The surface this nanobody covered on Streptococcus 50S ribosomal protein L19 was mostly β-strand, with a patch of hydrophobic side chains, several charged residues and a few adjoining loops. Every structure and binding outcome here was predicted from computed target–binder complexes, and none was measured.

Target: MQVEIKNIIQTDKQTETIREVHDCQLGQKNGMAYILYQNTDKERVLLKYKEQELLMVRYSEPRTIMSFQEDRLTAAQIPTPLGLQKLTVETTRLFIQPENQYIAADYVLKQAETEDVFARYQLTISWY

Starting nanobody: QVQLAESGGGLVQPGGSLRLSCSASGGIDDFKIVGWYRQAPGKQRELVASINIGFGLLTNYADSVKGRFTISRDNVEKRVYLEMNNLKPEDTAVYYCNAERGGVNYWGQGTQVTVSS

This is the structural model for those sequences.
Amino acid sequence: MQVEIKNIIQTDKQTETIREVHDCQLGQKNGMAYILYQNTDKERVLLKYKEQELLMVRYSEPRTIMSFQEDRLTAAQIPTPLGLQKLTVETTRLFIQPENQYIAADYVLKQAETEDVFARYQLTISWY
Amino acid sequence: QVQLAESGGGLVQPGGSLRLSCSASGGIDDFKIVGWYRQAPGKQRELVASINIGFGLLTNYADSVKGRFTISRDNVEKRVYLEMNNLKPEDTAVYYCNAERGGVNYWGQGTQVTVSS
Repeated sequence: MQVEIKNIIQTDKQTETIREVHDCQLGQKNGMAYILYQNTDKERVLLKYKEQELLMVRYSEPRTIMSFQEDRLTAAQIPTPLGLQKLTVETTRLFIQPENQYIAADYVLKQAETEDVFARYQLTISWY
Repeated sequence: QVQLAESGGGLVQPGGSLRLSCSASGGIDDFKIVGWYRQAPGKQRELVASINIGFGLLTNYADSVKGRFTISRDNVEKRVYLEMNNLKPEDTAVYYCNAERGGVNYWGQGTQVTVSS
């Protein structure tokens, strides 16, 4: 079973599409479905979802957790060589269609302290 | 095995601009994080800017260079750049490209930047 992660990233300077395809494992636990895969940097990534919620856990050091919920602002902290970069995740659209093995999330990342927009993202997740 | 190469250093007057370039044998896109560090004589090496290729192309900057320096990735030429504007004498240092993959850090040999009248 494979998962495709595609992200269209729009910054001030350019638009870039990043596409990854990985072997994955599917499952269910505690009322949530999940997709487990290993990314290109050999980090485990856990995608958990239900009707209106997507959670991404990247097993980095420290862990990166991003929550996607339409009409909600959530926080994320991303490790950098300068320490943790604090971000606000604004999910503008979340579409979860398990019957078609498809998830889409449109979101904006902002600097947490200034609320300056870093980039806009169109994420799609397909498994097959 | 992995070789990083910096270019673009030189002598510039205060207020001037330079653009540093970093490339890797086998391609810079395979790395999770790419950063620019600098070391002035008698000082410790410090991070100047980083770009997280493995996570949304997020950038981060040292406070001393915010608004003056821009890190970017060119996905056609497979290079990471550091655009340095409004240079000051205190920016004088050897600048190093660093790339991280799988917890391992690779370093270039460095390129000298000198800001002087």

Numbering is sequential along each chain, not an antibody scheme. At the start, CDR2 supplied most of the packing: Phe55 lay against target Arg58, Thr64, Met66 and Ile78, Leu57 against target Ile9 and Glu16, and Leu58 against target Ile78, Leu87, Leu109 and Phe118. Each round was compared with its parent, the best design up to that point.

## Round 1: L57F

L57F was predicted to be harmful and was dropped. The ring kept leucine's contacts with target Ile9 and Glu16 and added Ile18. Elsewhere, binder Phe55 gained target Met56, while binder Lys32 stopped packing against target Asp41. These contacts gave no clear reason for the decline.

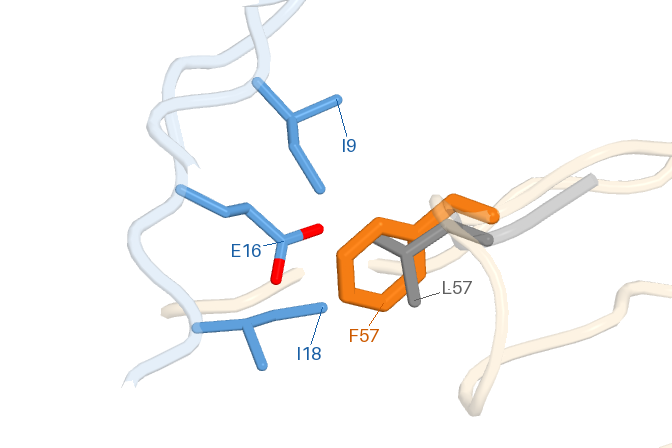
L57F beside target Ile9, Glu16 and Ile18, with the old side chain gray, the new one orange and target residues blue. These views use one predicted model apiece and draw its polar contacts as dashes; the text goes by what most predictions agree on, which may be fewer bonds.

## Round 2: G56L

G56L outperformed the parent in silico and replaced it. Glycine had offered only a backbone hydrogen bond to target Tyr121. Leucine kept that bond and nestled against target Met66 and Tyr121, probably burying hydrophobic surface that glycine could not. Neighboring contacts reshuffled, and binder Gly54 lost its backbone bond to target Arg58.

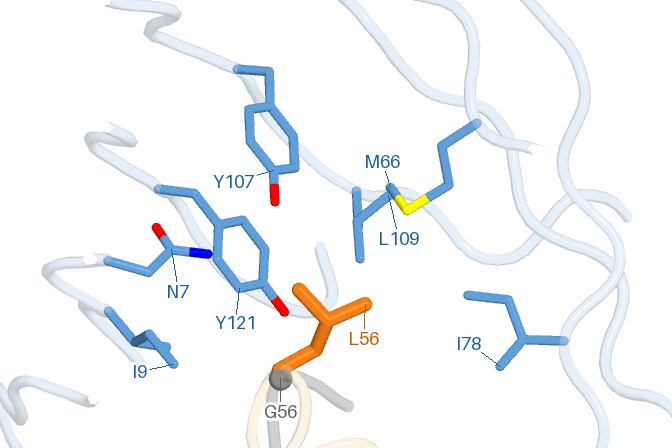
G56L among target Met66, Ile78, Leu109 and Tyr121.

## Round 3: L57I and L58E

Combining L57I with L58E gave a far poorer predicted binder, which was discarded. It could not be placed reliably on the target. Binder Leu58 had rested against target Ile78, Gln85 and Phe118, so a charge in that largely greasy spot was a plausible cause, though neither mutation was tested alone.

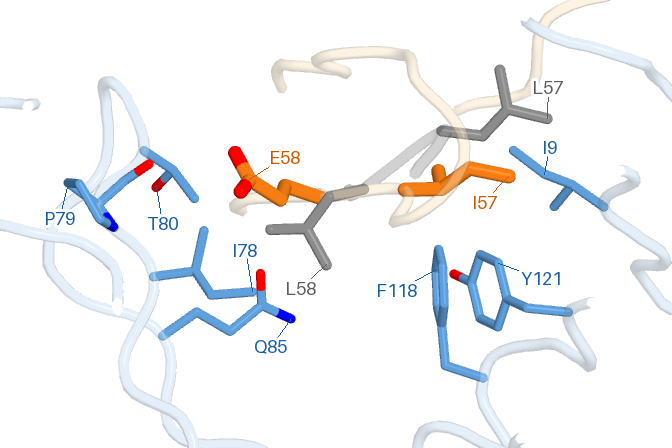
L57I and L58E, laid onto the parent's pose, near target Ile9, Ile78 and Phe118.

## Round 4: S50A and T59I

S50A plus T59I was far inferior by the score, and the parent stayed. Binder Ser50 had touched target Pro81, and binder Thr59 had made a backbone hydrogen bond to target Gln85. With no trustworthy model of the new complex, the cause remained unclear.

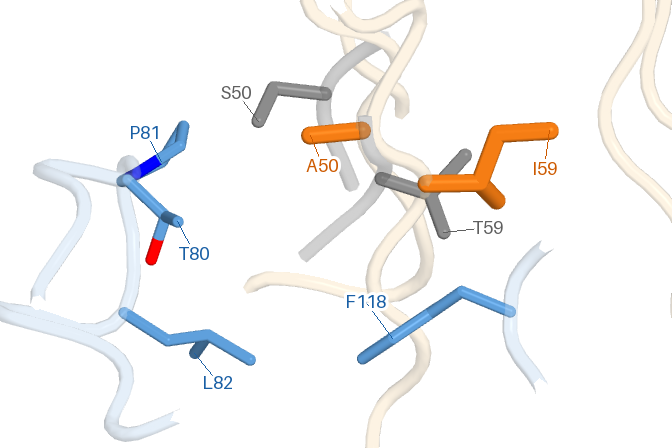
S50A and T59I near target Thr80, Pro81 and Leu82.

## Round 5: G102R

G102R was predicted to be harmless but no real help, so it was not kept. In the parent, this CDR3 glycine had no stable contact. Arginine hydrogen-bonded to the backbone of target Thr40 and met Asp41 through packing and a backbone bond. Its positive charge near target Lys42, and the loss of binder Thr59's bond to target Gln85, may have offset those gains.

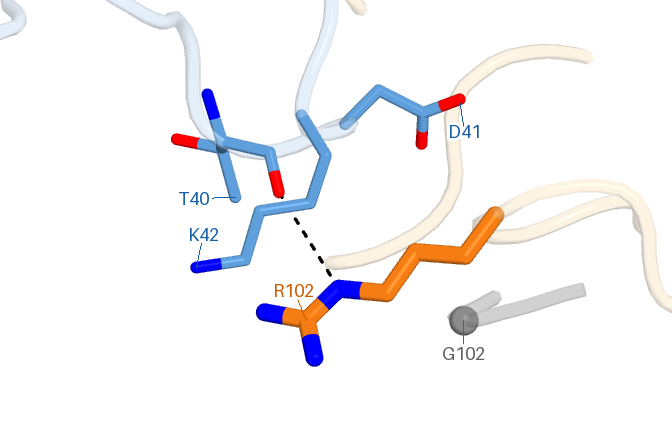
G102R beside target Thr40, Asp41 and Lys42.

## Round 6: G54Q and L57M

G54Q with L57M made a better predicted binder, which became the parent. Gly54 had only grazed target Ile18 and Glu20, whereas glutamine leaned on target Thr40. Methionine retained target Ile9 and Glu16 and reached Ile18. Phenylalanine had reached it too, so any advantage might have come from methionine's flexibility. Binder Lys32 also gained a salt bridge to target Asp41. Neither mutation could be credited separately.

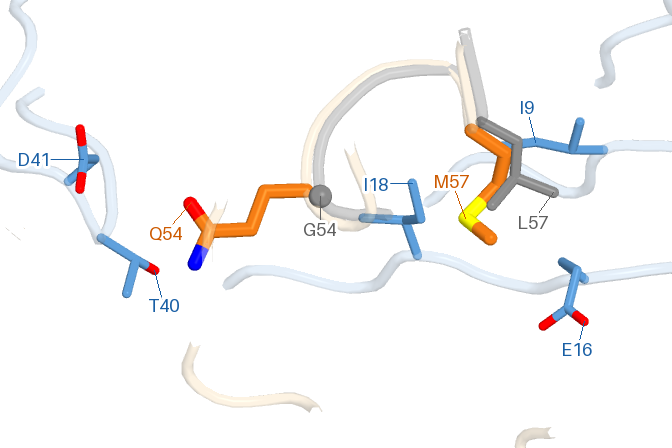
L57M and G54Q with target Ile9, Glu16, Ile18 and Thr40.

## Round 7: M57G and G102L

The M57G and G102L pair underperformed in silico and was set aside. Glycine gave up methionine's packing, merely brushing target Ile9, Ile18 and Phe118. Leu102 kept the backbone bond to target Asp41 and added packing there and on Lys42, but binder Lys32 lost its bridge to Asp41. Stripping the side chain from position 57 seemed the likelier cost.

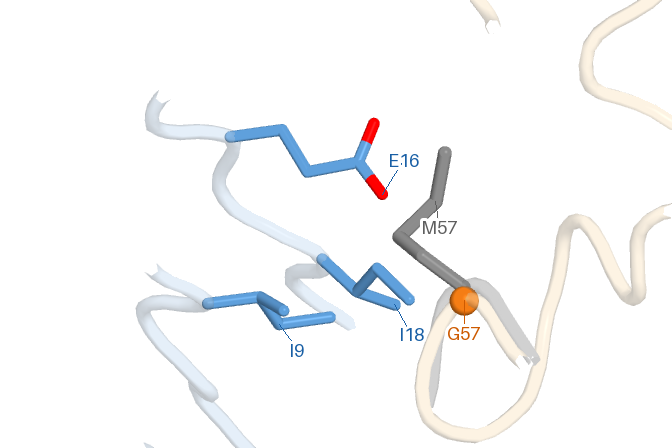
M57G facing target Ile9, Glu16 and Ile18.

## Round 8: L56E

L56E was predicted to be very harmful and was rejected. Leucine had been lying against target Met66, Leu109 and Tyr121. Glutamate kept the backbone bond but traded that packing for contact with target Ile78 and a salt bridge to target Arg58. The ion pair apparently could not repay the lost packing and the cost of desolvating a carboxylate.

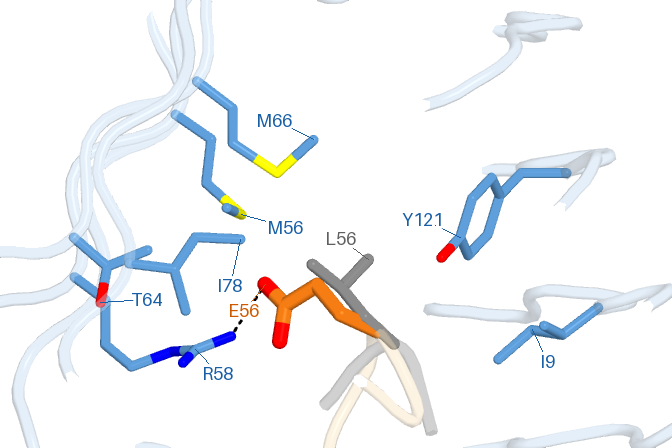
L56E among target Arg58, Met66, Ile78 and Tyr121.

## Round 9: K32R and L56V

K32R together with L56V was inferior by the score, so neither was kept. Binder Lys32 had bridged both Asp41 and Glu43 of the target, while arginine bridged only Asp41. The shorter valine held on to target Leu109 and Tyr121 but lost Met66. Either loss could have mattered.

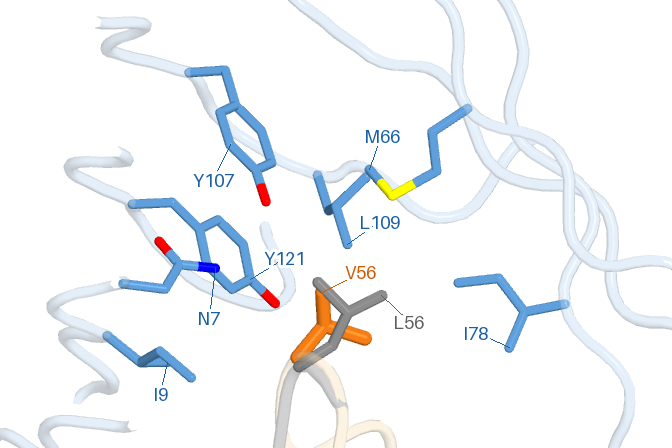
L56V near target Met66, Leu109 and Tyr121.

## Round 10: I53V and L58Y

I53V and L58Y yielded a much poorer predicted binder, leaving the parent in place. Ile53 had only skimmed target Ile18, while Leu58 had sat against target Ile78 and Phe118. Neither replacement made a lasting contact, and the nanobody shifted on the target. Tyrosine may have been too bulky or polar for leucine's niche.

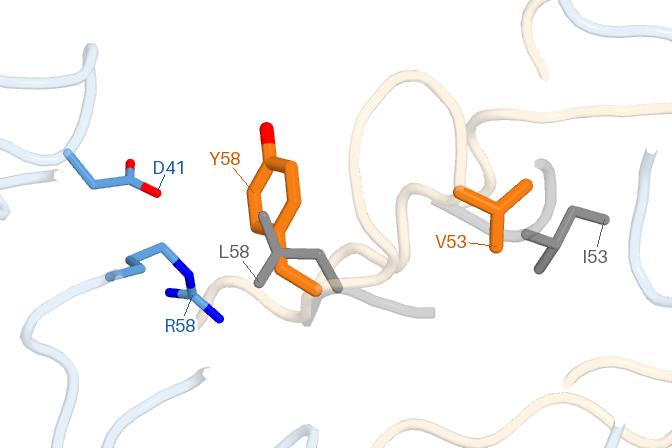
L58Y and I53V with target Asp41 and Arg58, the parent laid onto the new pose.

## Round 11: D30I and G102R

D30I plus G102R was predicted to be helpful, and both were carried forward. Position 30, in CDR1, made no steady target contact before or after. Arg102 kept glycine's backbone bond to target Asp41 and added packing against Asp41 and Lys42, despite the latter's like charge. G102R alone had been neutral in an earlier parent, so the gain could have come from D30I, the changed background or their combination.

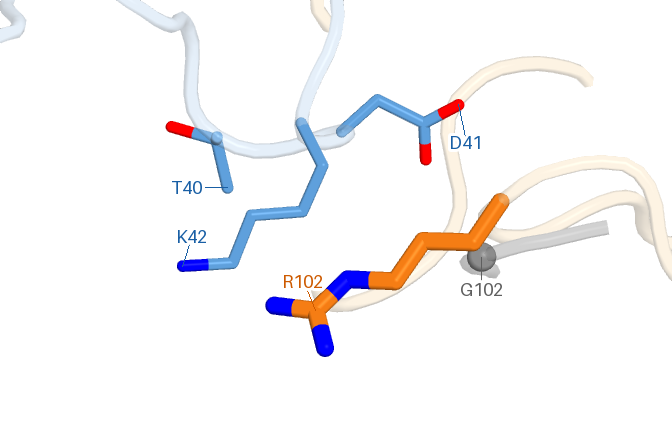
G102R against target Thr40, Asp41 and Lys42.

## Round 12: K32R and M57R

With K32R and M57R, the design underperformed in silico and was dropped. Arg57 preserved methionine's packing partners and added a salt bridge to target Glu16. Arg32 again lacked the bridge to target Glu43, and packing by binder Gln54 on target Thr40 and binder Arg102 on target Lys42 disappeared. The repeated Glu43 loss cast suspicion on K32R without isolating it.

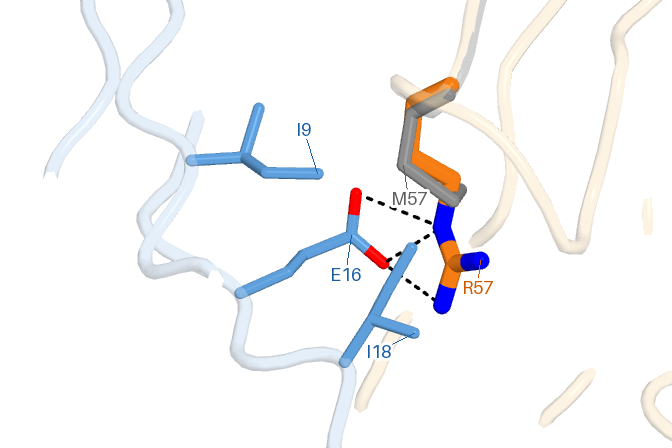
M57R alongside target Ile9, Glu16 and Ile18.

## Round 13: L56A

By the score, L56A was far inferior, and leucine stayed. Alanine still touched and hydrogen-bonded to target Tyr121 but could not reach Met66. Binder Lys32 also lost its bridge to target Asp41, and binder Gln54 its contact with target Thr40. Like glycine, alanine was probably too small to fill this site.

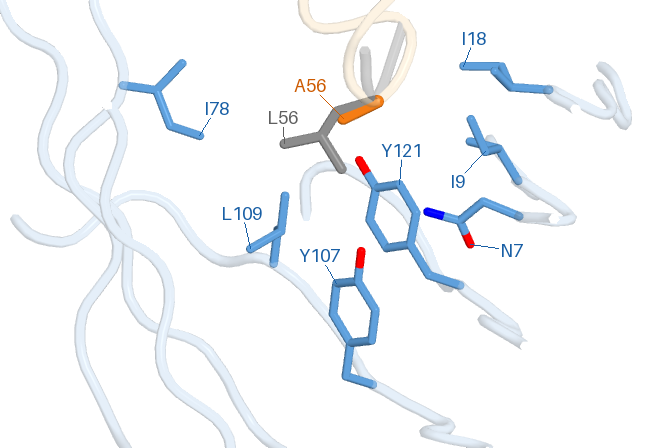
L56A near target Ile78, Leu109 and Tyr121.

## Round 14: F55N and L58I

F55N with L58I underperformed heavily in silico and was discarded. Phe55 had spanned target Met56, Arg58, Thr64, Met66 and Ile78, whereas the small, polar asparagine made only glancing contacts. Ile58 retained leucine's partners, target Ile78 and Phe118, so losing the aromatic ring was the more likely cause.

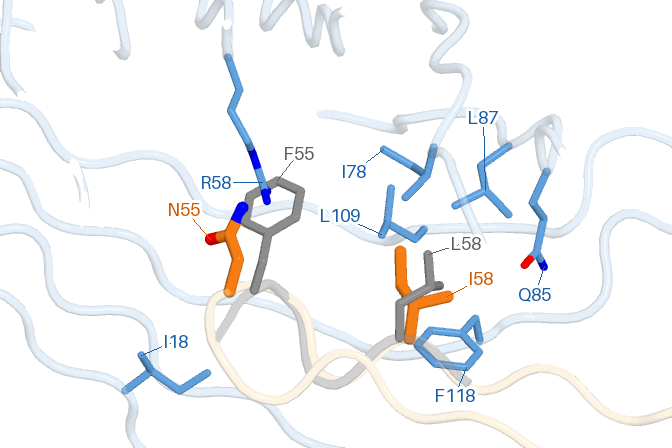
L58I and F55N with target Arg58, Ile78 and Phe118.

## Round 15: Q54F

Q54F was predicted to be strongly harmful and was not adopted. Phenylalanine kept glutamine's contact with target Thr40 and added Asp41, so the contacts alone did not explain the drop. A nonpolar ring may have been a poor neighbor for this polar, charged loop.

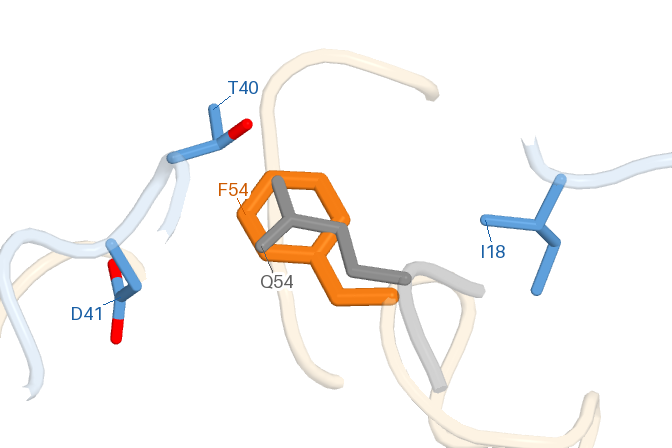
Q54F near target Ile18, Thr40 and Asp41.

## The resulting design

The best design came from round 11 and carried D30I, G54Q, G56L, L57M and G102R. It was a far better predicted binder than the start, with a confidently modeled interface.

Final nanobody: QVQLAESGGGLVQPGGSLRLSCSASGGIDIFKIVGWYRQAPGKQRELVASINIQFLMLTNYADSVKGRFTISRDNVEKRVYLEMNNLKPEDTAVYYCNAERRGVNYWGQGTQVTVSS

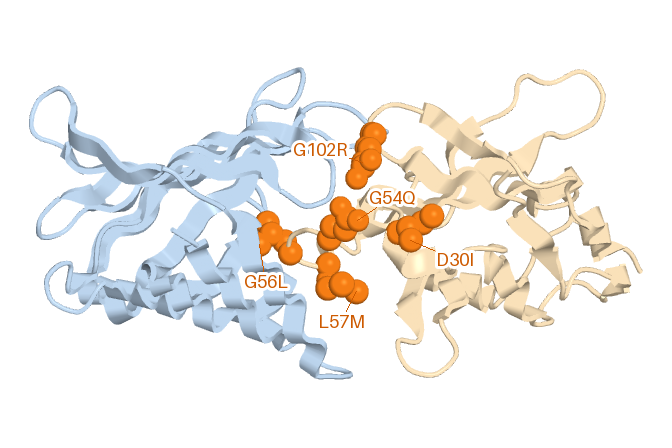
The final complex, with the target pale blue, the binder pale orange and side chains that differ from the start as orange spheres.

## What the predictions favored

The predictions favored a hydrophobic run at binder positions 55 to 58. That meant an aromatic Phe55 over target Met56, Met66 and Ile78, Leu56 against target Met66 and Tyr121, a flexible Met57 across target Ile9, Glu16 and Ile18, and Leu58 against target Ile78 and Phe118. Leu56 had the cleanest support, beating glycine, alanine and glutamate in single mutations.

Around that core, the favored design met the target's polar edge with polar side chains: Lys32 bridging target Asp41 and Glu43, Gln54 on target Thr40, and Arg102 on target Asp41.

The predictions argued against small or acidic residues at binder position 56 and phenylalanine at 54 or 57. Paired mutations also warned, less directly, against arginine at 32, asparagine at 55, glycine or arginine at 57, glutamate or tyrosine at 58, and S50A with T59I. They did not favor giving up hydrophobic packing to gain a salt bridge.